# Tuning a nanobody against a Cro/CI family regulator

The target is a bacterial Cro/CI family transcriptional regulator: MNEIVRSRLGELLSQRAISKGLGITPQAVNQWFSKSVIPPRFVLQLCELTGWKVIPHEIRPDLYPSTDDGLPETLRGTSHAEQSEV

The starting binder is a nanobody (VHH): QVQLVESGGGLVQAGGSLRLSCAASGRTNGILAVGWFRQAPGKEREFVAVVNLFIESTDYAHSVKGRFTISRDNAKNTVYLQMNSLKPEDTAVYYCAVRNLNGGSGRFAYWGQGTQVTVSS

Co-folded model of the target and the binder:
């Protein structure tokens, strides 16, 4: 993920909150931010924690090449900045 | 594996206030959001309010916006619904429910037993 996305993600969620929400170690979360790479199996869960304010395309465009890829049906066809699930 | 207990319901005159509580116990890790829903006799269950526990965002049904406030106690596994300016139309059984991480389905999977709120005119 690029630096702008990494910064936005860090403003929305602390690494401790991500660790607790995903049930993973703080050390593993720290490594994700250090390398700016989110493992494929956590991309959707992480986006869901943010209420979809950060979308899968922004985190892993190599895995989610379209802006709608990985989004819940209720959010498809809309800008993530205009609508989010809580 | 999560247990939800609502409390704080009762009888109140129109214009009055009540605060509902939703206490969660058991496996509470992985809870993404806590919502309040209500069901009046002969009607379908409807959404009232929701809070995302990680980004602390809230949303409300239009009919309660400005009158109801959802909040949480950071020291407890408890979510509150403050209901002000109550109307007879708010009479219903109120349920709390939790949504876990599930890849975007948006479903509330675990529900409490409900607490009755009755608003007299």
């Amino acid at each position: 993920m690029n630096e702008i996305v990494r910064s936005r993600l860090g403003e929305l969620l602390s690494q401790r909150a991500i660790s607790k929400g995903l049930g993973i170690t703080p050390q593993a979360v720290n490594q994700w931010f250090s390398k700016s790479v989110i493992p494929p199996r956590f991309v959707l869960q992480l986006c869901e924690l943010t209420g979809w304010k950060v979308i899968p395309h922004e985190i892993r465009p190599d895995l989610y090449p379209s802006t709608d890829d990985g989004l819940p049906e209720t959010l498809r066809g809309t800008s993530h900045a205009e609508q989010s699930e809580v | 594996q999560v247990q939800l207990v609502e409390s704080g319901g009762g009888l109140v005159q129109a214009g009055g206030s009540l605060r509902l509580s939703c206490a969660a116990s058991g496996r509470t890790n992985g809870i993404l959001a806590v919502g309040w829903f209500r069901q009046a006799p002969g009607k379908e269950r409807e959404f009232v309010a929701v809070v995302n526990l990680f980004i602390e965002s809230t949303d409300y049904a239009h009919s309660v916006k400005g009158r109801f406030t959802i909040s949480r106690d950071n020291a407890k596994n408890t979510v509150y619904l403050q209901m002000n300016s109550l109307k007879p139309e708010d009479t219903a059984v109120y349920y709390c429910a939790v949504r876990n991480l599930n890849g975007g389905s948006g479903r509330f999977a675990y529900w409490g037993q409900g607490t009755q709120v009755t608003v007299s005119s």

The site centres on the target's helical residues Glu48 and Leu49, which meet the nanobody's Leu32 in CDR1 and residues 101 to 104 in CDR3. From CDR2, Phe54 and Ile55 cover a neighbouring, largely hydrophobic surface, while Val50 and Asn52 touch the target's C-terminal Val86. Numbering runs sequentially along each chain rather than following an antibody scheme. All structures and binding effects here are predicted by computer, not measured in a laboratory.

1. What do the nanobody substitutions L32I, G103R and G104Y do together? Predicted affinity stays about the same, so the starting sequence remains the working design. Tyr104 keeps the glycine's backbone hydrogen bond to the target's Glu48 and adds packing against Leu44, Gln45 and Glu48. Arg103 also keeps its backbone bond, and the binder's Asn102 gains a hydrogen bond to Gln45. Ile32, however, loses touch with Leu49, so gains and losses may cancel.

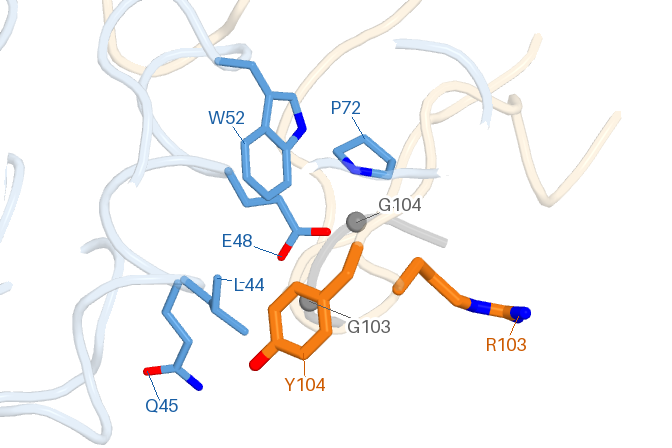
G104Y and G103R near the target's Leu44, Gln45 and Glu48, with old side chains gray, new ones orange and target residues blue. The close-ups each come from a single predicted structure, whose polar contacts are dashed; only those that persist from model to model count as bonds in the text.

2. How does the design fare with R99W, G104K and G106K in CDR3? Predicted affinity decreases, and the variant has no reliable binding pose. Arg99 forms a salt bridge with the target's Glu85 and a hydrogen bond to the Val86 backbone. Tryptophan cannot supply that charge, and two lysines in place of flexible glycines evidently do not compensate.

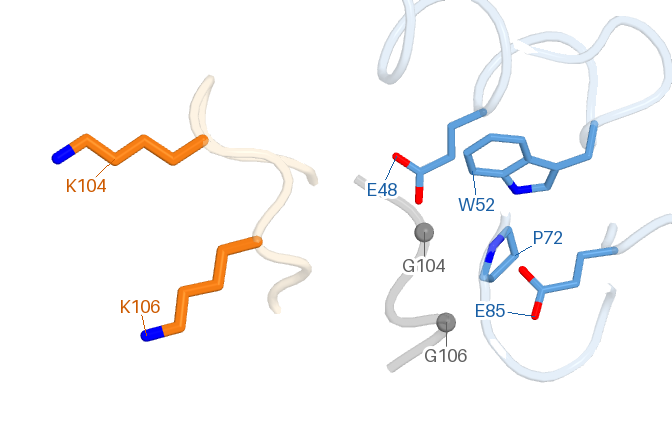
G104K and G106K, overlaid on the earlier pose, near the target's Glu48, Trp52 and Glu85.

3. What about I55M, N102V and G106N? The combination decreases predicted affinity and leaves the binder's placement uncertain. In the working design, Ile55 rests against the target's Leu12, Leu13, Thr50 and Lys53, where floppier methionine may fit less snugly. Branched valine could also strain the loop at 102, whose backbone bonds to Glu48.

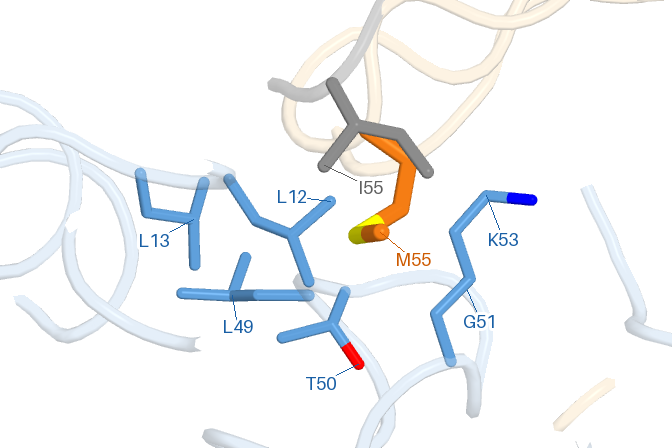
I55M, overlaid on the earlier pose, near the target's Leu12, Leu13, Thr50 and Lys53.

4. Where do F54Q, T58V and L101M lead? They lead to a decrease in predicted affinity, with no dependable model of the complex. Phe54 lies on the target's Ala17, Gly21 and Leu49, a nonpolar patch that polar glutamine probably suits poorly. Leu101 also packs on Leu49, so that residue has two partners altered at once. Thr58 only grazes the target.

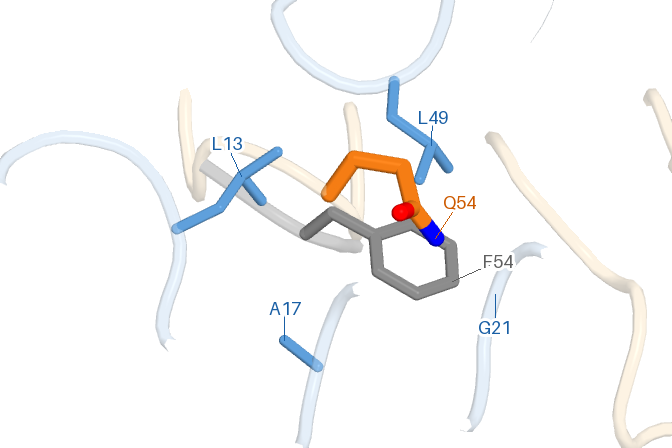
F54Q, overlaid on the earlier pose, near the target's Ala17, Gly21 and Leu49.

5. What happens with L32I, T58D and N100D? Predicted affinity decreases, and no pose is convincing. Asn100 brushes the target's Glu48 and Thr58 its C-terminal Val86, so both aspartates could bring negative charge near existing carboxylates. Since L32I is also part of the neutral first trial, repulsion is a reasonable suspect, though an unproven one.

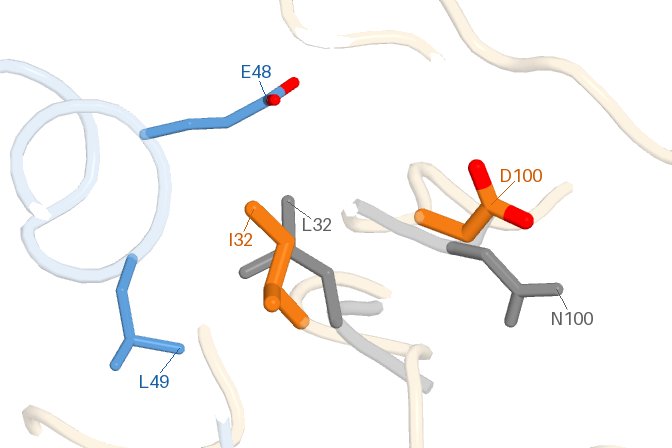
L32I and N100D beside the target's Glu48 and Leu49.

6. How do F54L, L101F and G106R compare with the working design? Their predicted affinity is lower, and the binding geometry is unresolved. Positions 54 and 101 stay hydrophobic but trade shapes around the target's Leu49, which suggests that greasiness alone is not enough. Arginine at 106 could in principle pair with nearby Glu85, but no net benefit appears.

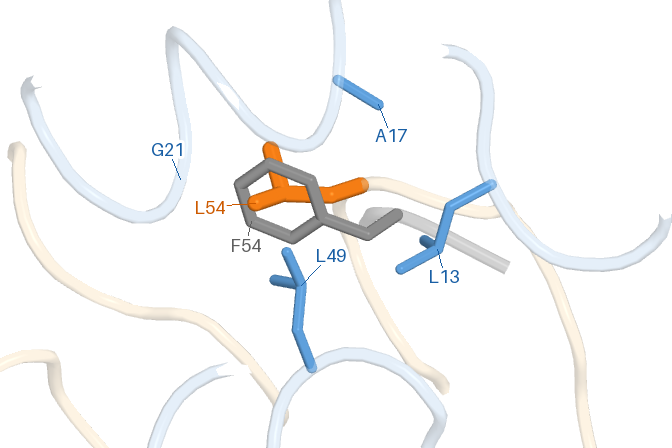
F54L beside the target's Leu13, Ala17, Gly21 and Leu49.

7. What comes of L32F, I55L and G104V? A decrease in predicted affinity follows, without a trustworthy pose. Phenylalanine may crowd the spot where Leu32 meets the target's Glu48 and Leu49, while leucine moves the branch point that Ile55 presents to Leu12 and Leu13. Valine might also restrict the backbone at 104, which bonds to Glu48.

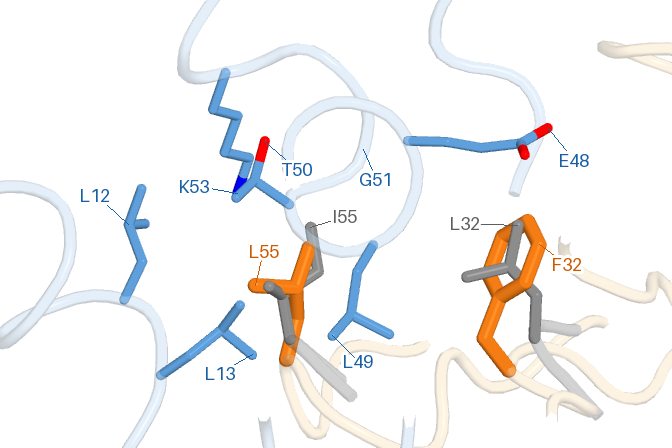
I55L and L32F near the target's Leu12, Leu13, Glu48 and Leu49.

8. What is the effect of N52S, S105K and G106D? Predicted affinity decreases, and the model cannot place the binder with confidence. Serine shortens a side chain that touches the target's Val86, and Asp106 would sit near the like charge of Glu85. Ser105 hardly reaches Glu48. With such light contacts to begin with, the cause is unclear.

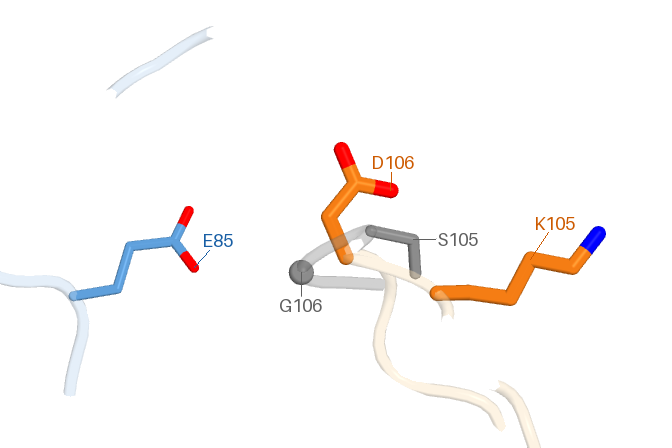
G106D and S105K, overlaid on the earlier pose, near the target's Glu85.

9. And F54I with R99G and L101F? This set also decreases predicted affinity and yields no firm pose. Glycine removes the Arg99 side chain that pairs with the target's Glu85, isoleucine takes the flat ring off Ala17 and Gly21, and Phe101 again adds bulk beside Leu49. Any of these could be responsible.

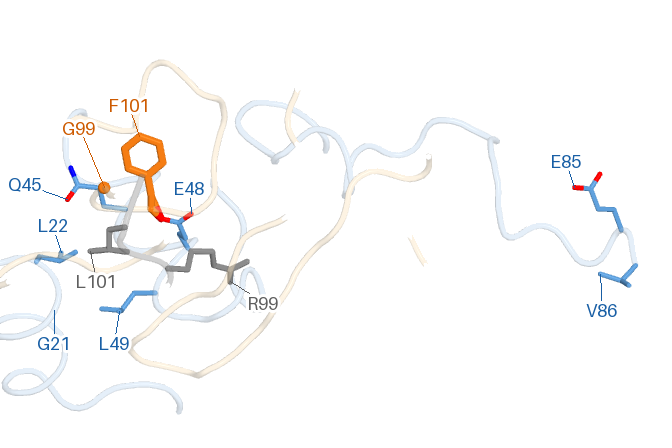
L101F and R99G near the target's Glu48, Leu49, Glu85 and Val86.

10. What do D59N, L101V and N102G bring? Predicted affinity increases greatly, and this becomes the working design. Asp59 only skims the target's Val86, whereas Asn59 packs on Gln83 and hydrogen bonds to its backbone. The binder's Phe47 and Val50 gain contacts with this tail too. The smaller Val101 keeps Leu49 and exchanges Glu48 for Gln45. Gly102 retains its backbone bond to Glu48, although Gly103 and Gly104 lose theirs. A trimmer, more flexible CDR3 may seat more easily, but the credit cannot be divided among the substitutions.

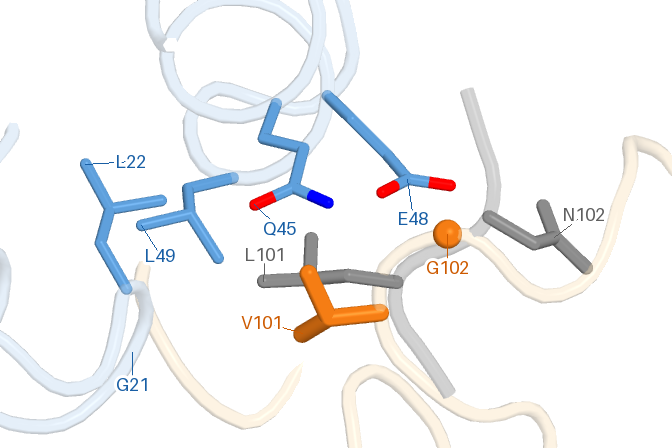
L101V and N102G near the target's Gln45, Glu48 and Leu49.

11. How does this design respond to I55M, N59L and S105L? Predicted affinity decreases sharply, and the pose becomes unreliable. Ser105 in the working design touches the target's Pro72 and hydrogen bonds to Thr74 and Glu85, while Asn59 bonds to Gln83. Leucine side chains can make no such bonds. Methionine again replaces the well-packed Ile55.

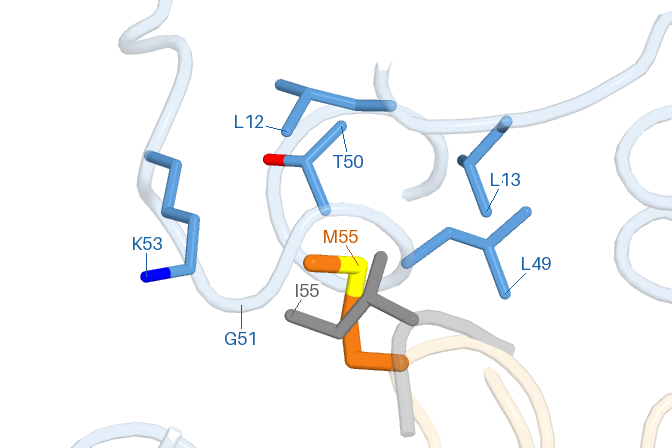
I55M beside the target's Leu12, Leu13, Thr50 and Lys53.

12. What follows from N100F, G104L and G106L? Predicted affinity increases, and all three are carried forward. Gly104 has no stable contact, but Leu104 nestles against the target's Leu44, Gln45, Glu48 and Trp52, and both it and Gly103 regain backbone bonds to Glu48. Leu106 trades the glycine's backbone bond to Glu85 for packing on Leu75 and Val86. Phe100, like the asparagine, scarcely touches Glu48. Newly buried hydrophobic surface plausibly outweighs the tail contacts that the binder's Phe47, Val50 and Asn52 give up.

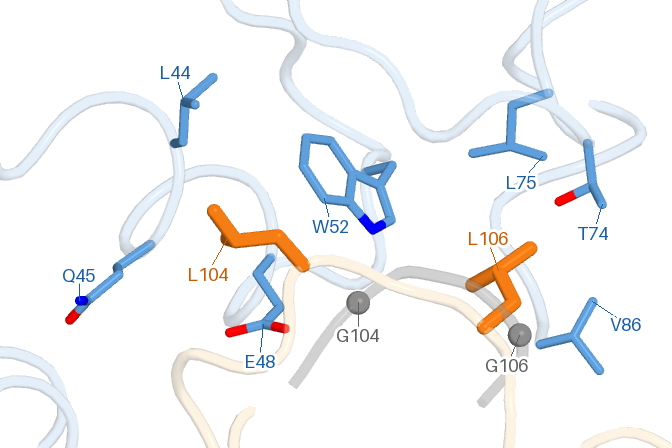
G104L and G106L, with the old binder overlaid on the new pose, near the target's Leu44, Trp52, Leu75 and Val86.

13. What do F54L, N59P and V101I change? They produce a large decrease in predicted affinity, and no credible pose. The ring covering the target's Ala17 and Gly21 is gone again, and isoleucine enlarges a side chain already touching Leu49. Asn59 by now only brushes Glu85, so any harm from proline more likely comes through the nanobody's own backbone.

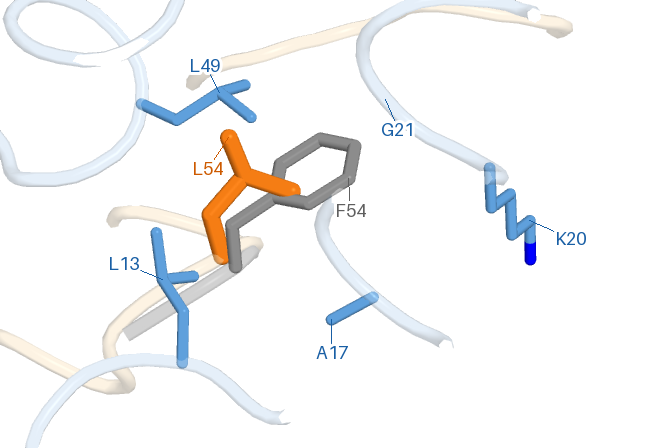
F54L, overlaid on the earlier pose, near the target's Ala17, Gly21 and Leu49.

14. How about L32N, I55R and G103R? Predicted affinity decreases steeply, with the binder's position left in doubt. Asparagine puts a polar group where Leu32 meets the target's Leu49. Arginine at 55 would bring positive charge to Leu12, Leu13 and the similarly charged Lys53. These seem likelier causes than G103R, which keeps its backbone bond in the first trial.

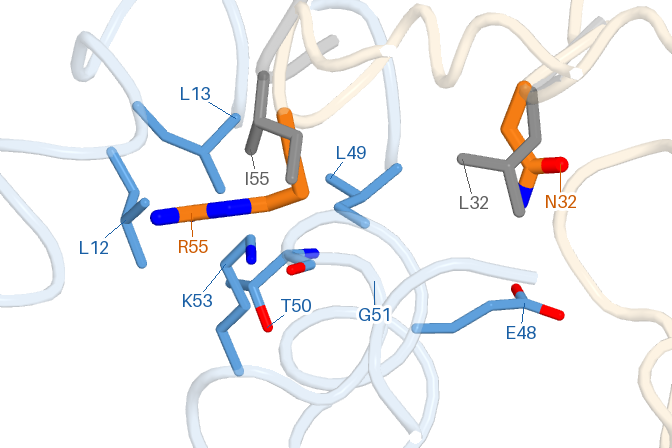
I55R and L32N, overlaid on the earlier pose, near the target's Leu12, Leu13, Leu49 and Lys53.

15. Where do N59D, F100L and A109S leave the design? Predicted affinity increases, making this the working design. Position 59 returns to its original aspartate and loses its faint touch on the target's Glu85. Leu100 grazes Glu48 just as phenylalanine does, and neither alanine nor serine at 109 has a lasting contact. The contacts do not explain this gain.

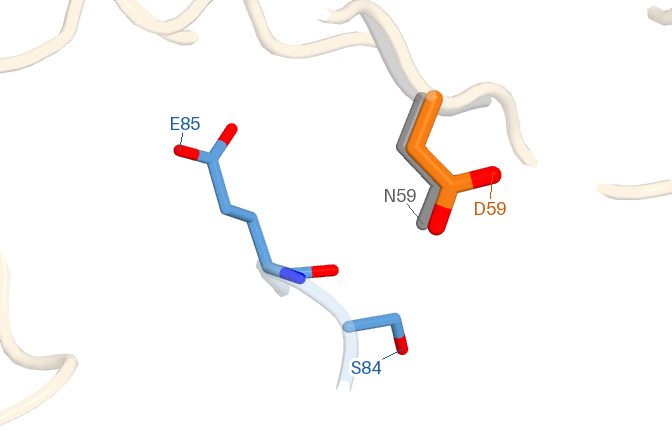
N59D near the target's Ser84 and Glu85.

16. What results from F54V, L104I and S105T? The decrease in predicted affinity is large, and no pose holds up. Valine offers much less surface than Phe54 to the target's Ala17, Gly21 and Leu49. Isoleucine branches nearer the backbone than Leu104, which may spoil the fit against Leu44 and Trp52 or the bond to Glu48. Ser105 now makes only glancing contact.

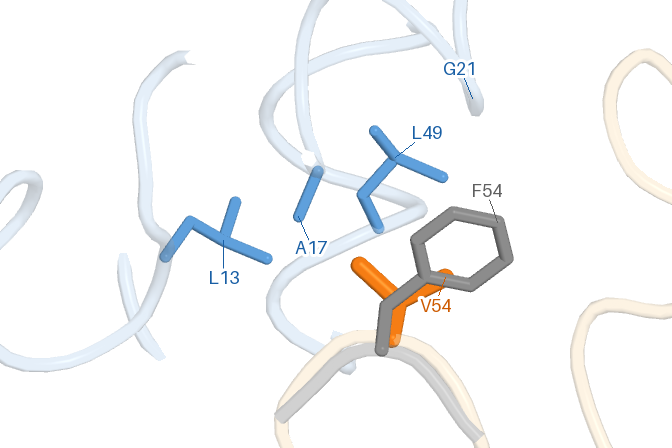
F54V, overlaid on the earlier pose, near the target's Ala17, Gly21 and Leu49.

17. What do F54S, L100G and G102E do? Predicted affinity decreases heavily, again without a well-defined complex. Serine would leave the patch under Phe54 mostly uncovered. Glutamate at 102 places negative charge where the backbone bonds to the target's Glu48, inviting repulsion. Leu100 has little direct contact to lose, though glycine might loosen the loop.

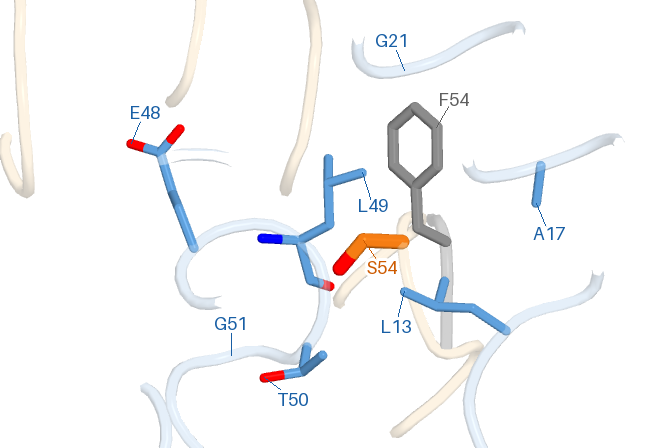
F54S, overlaid on the earlier pose, near the target's Ala17, Gly21 and Leu49.

The best design comes from trial 15 and differs from the start by N100L, L101V, N102G, G104L, G106L and A109S. Its interface is confidently modelled, and its predicted affinity is much higher.

Its sequence is: QVQLVESGGGLVQAGGSLRLSCAASGRTNGILAVGWFRQAPGKEREFVAVVNLFIESTDYAHSVKGRFTISRDNAKNTVYLQMNSLKPEDTAVYYCAVRLVGGLSLRFSYWGQGTQVTVSS

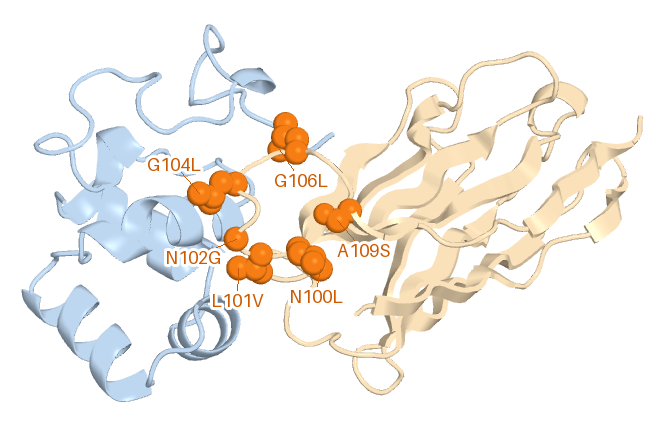
The final complex, with the target pale blue, the binder pale orange and side chains that differ from the start as orange spheres.

So what does this target want? The predictions favor backbone hydrogen bonds from binder positions 102 to 104 to the target's Glu48, surrounded by closely fitted hydrophobic side chains. Leu32 and a compact Val101 meet the target's Leu49, whose backbone accepts a hydrogen bond from the binder's Asn52. Phe54 supplies a flat ring for Ala17 and Gly21, and Ile55 covers Leu12 and Leu13. In CDR3, the favored pattern is glycine at 102 and 103, leucine at 104 against Leu44 and Trp52, and leucine at 106 against Leu75 and Val86.

The predictions argue against replacing Phe54 or Ile55, even conservatively, since every variant that does so has lower predicted affinity. They also discourage large side chains at 101, charged ones at 106, and new acidic residues near the target's Glu48. Because substitutions always come in groups, these preferences are inferences, not isolated effects.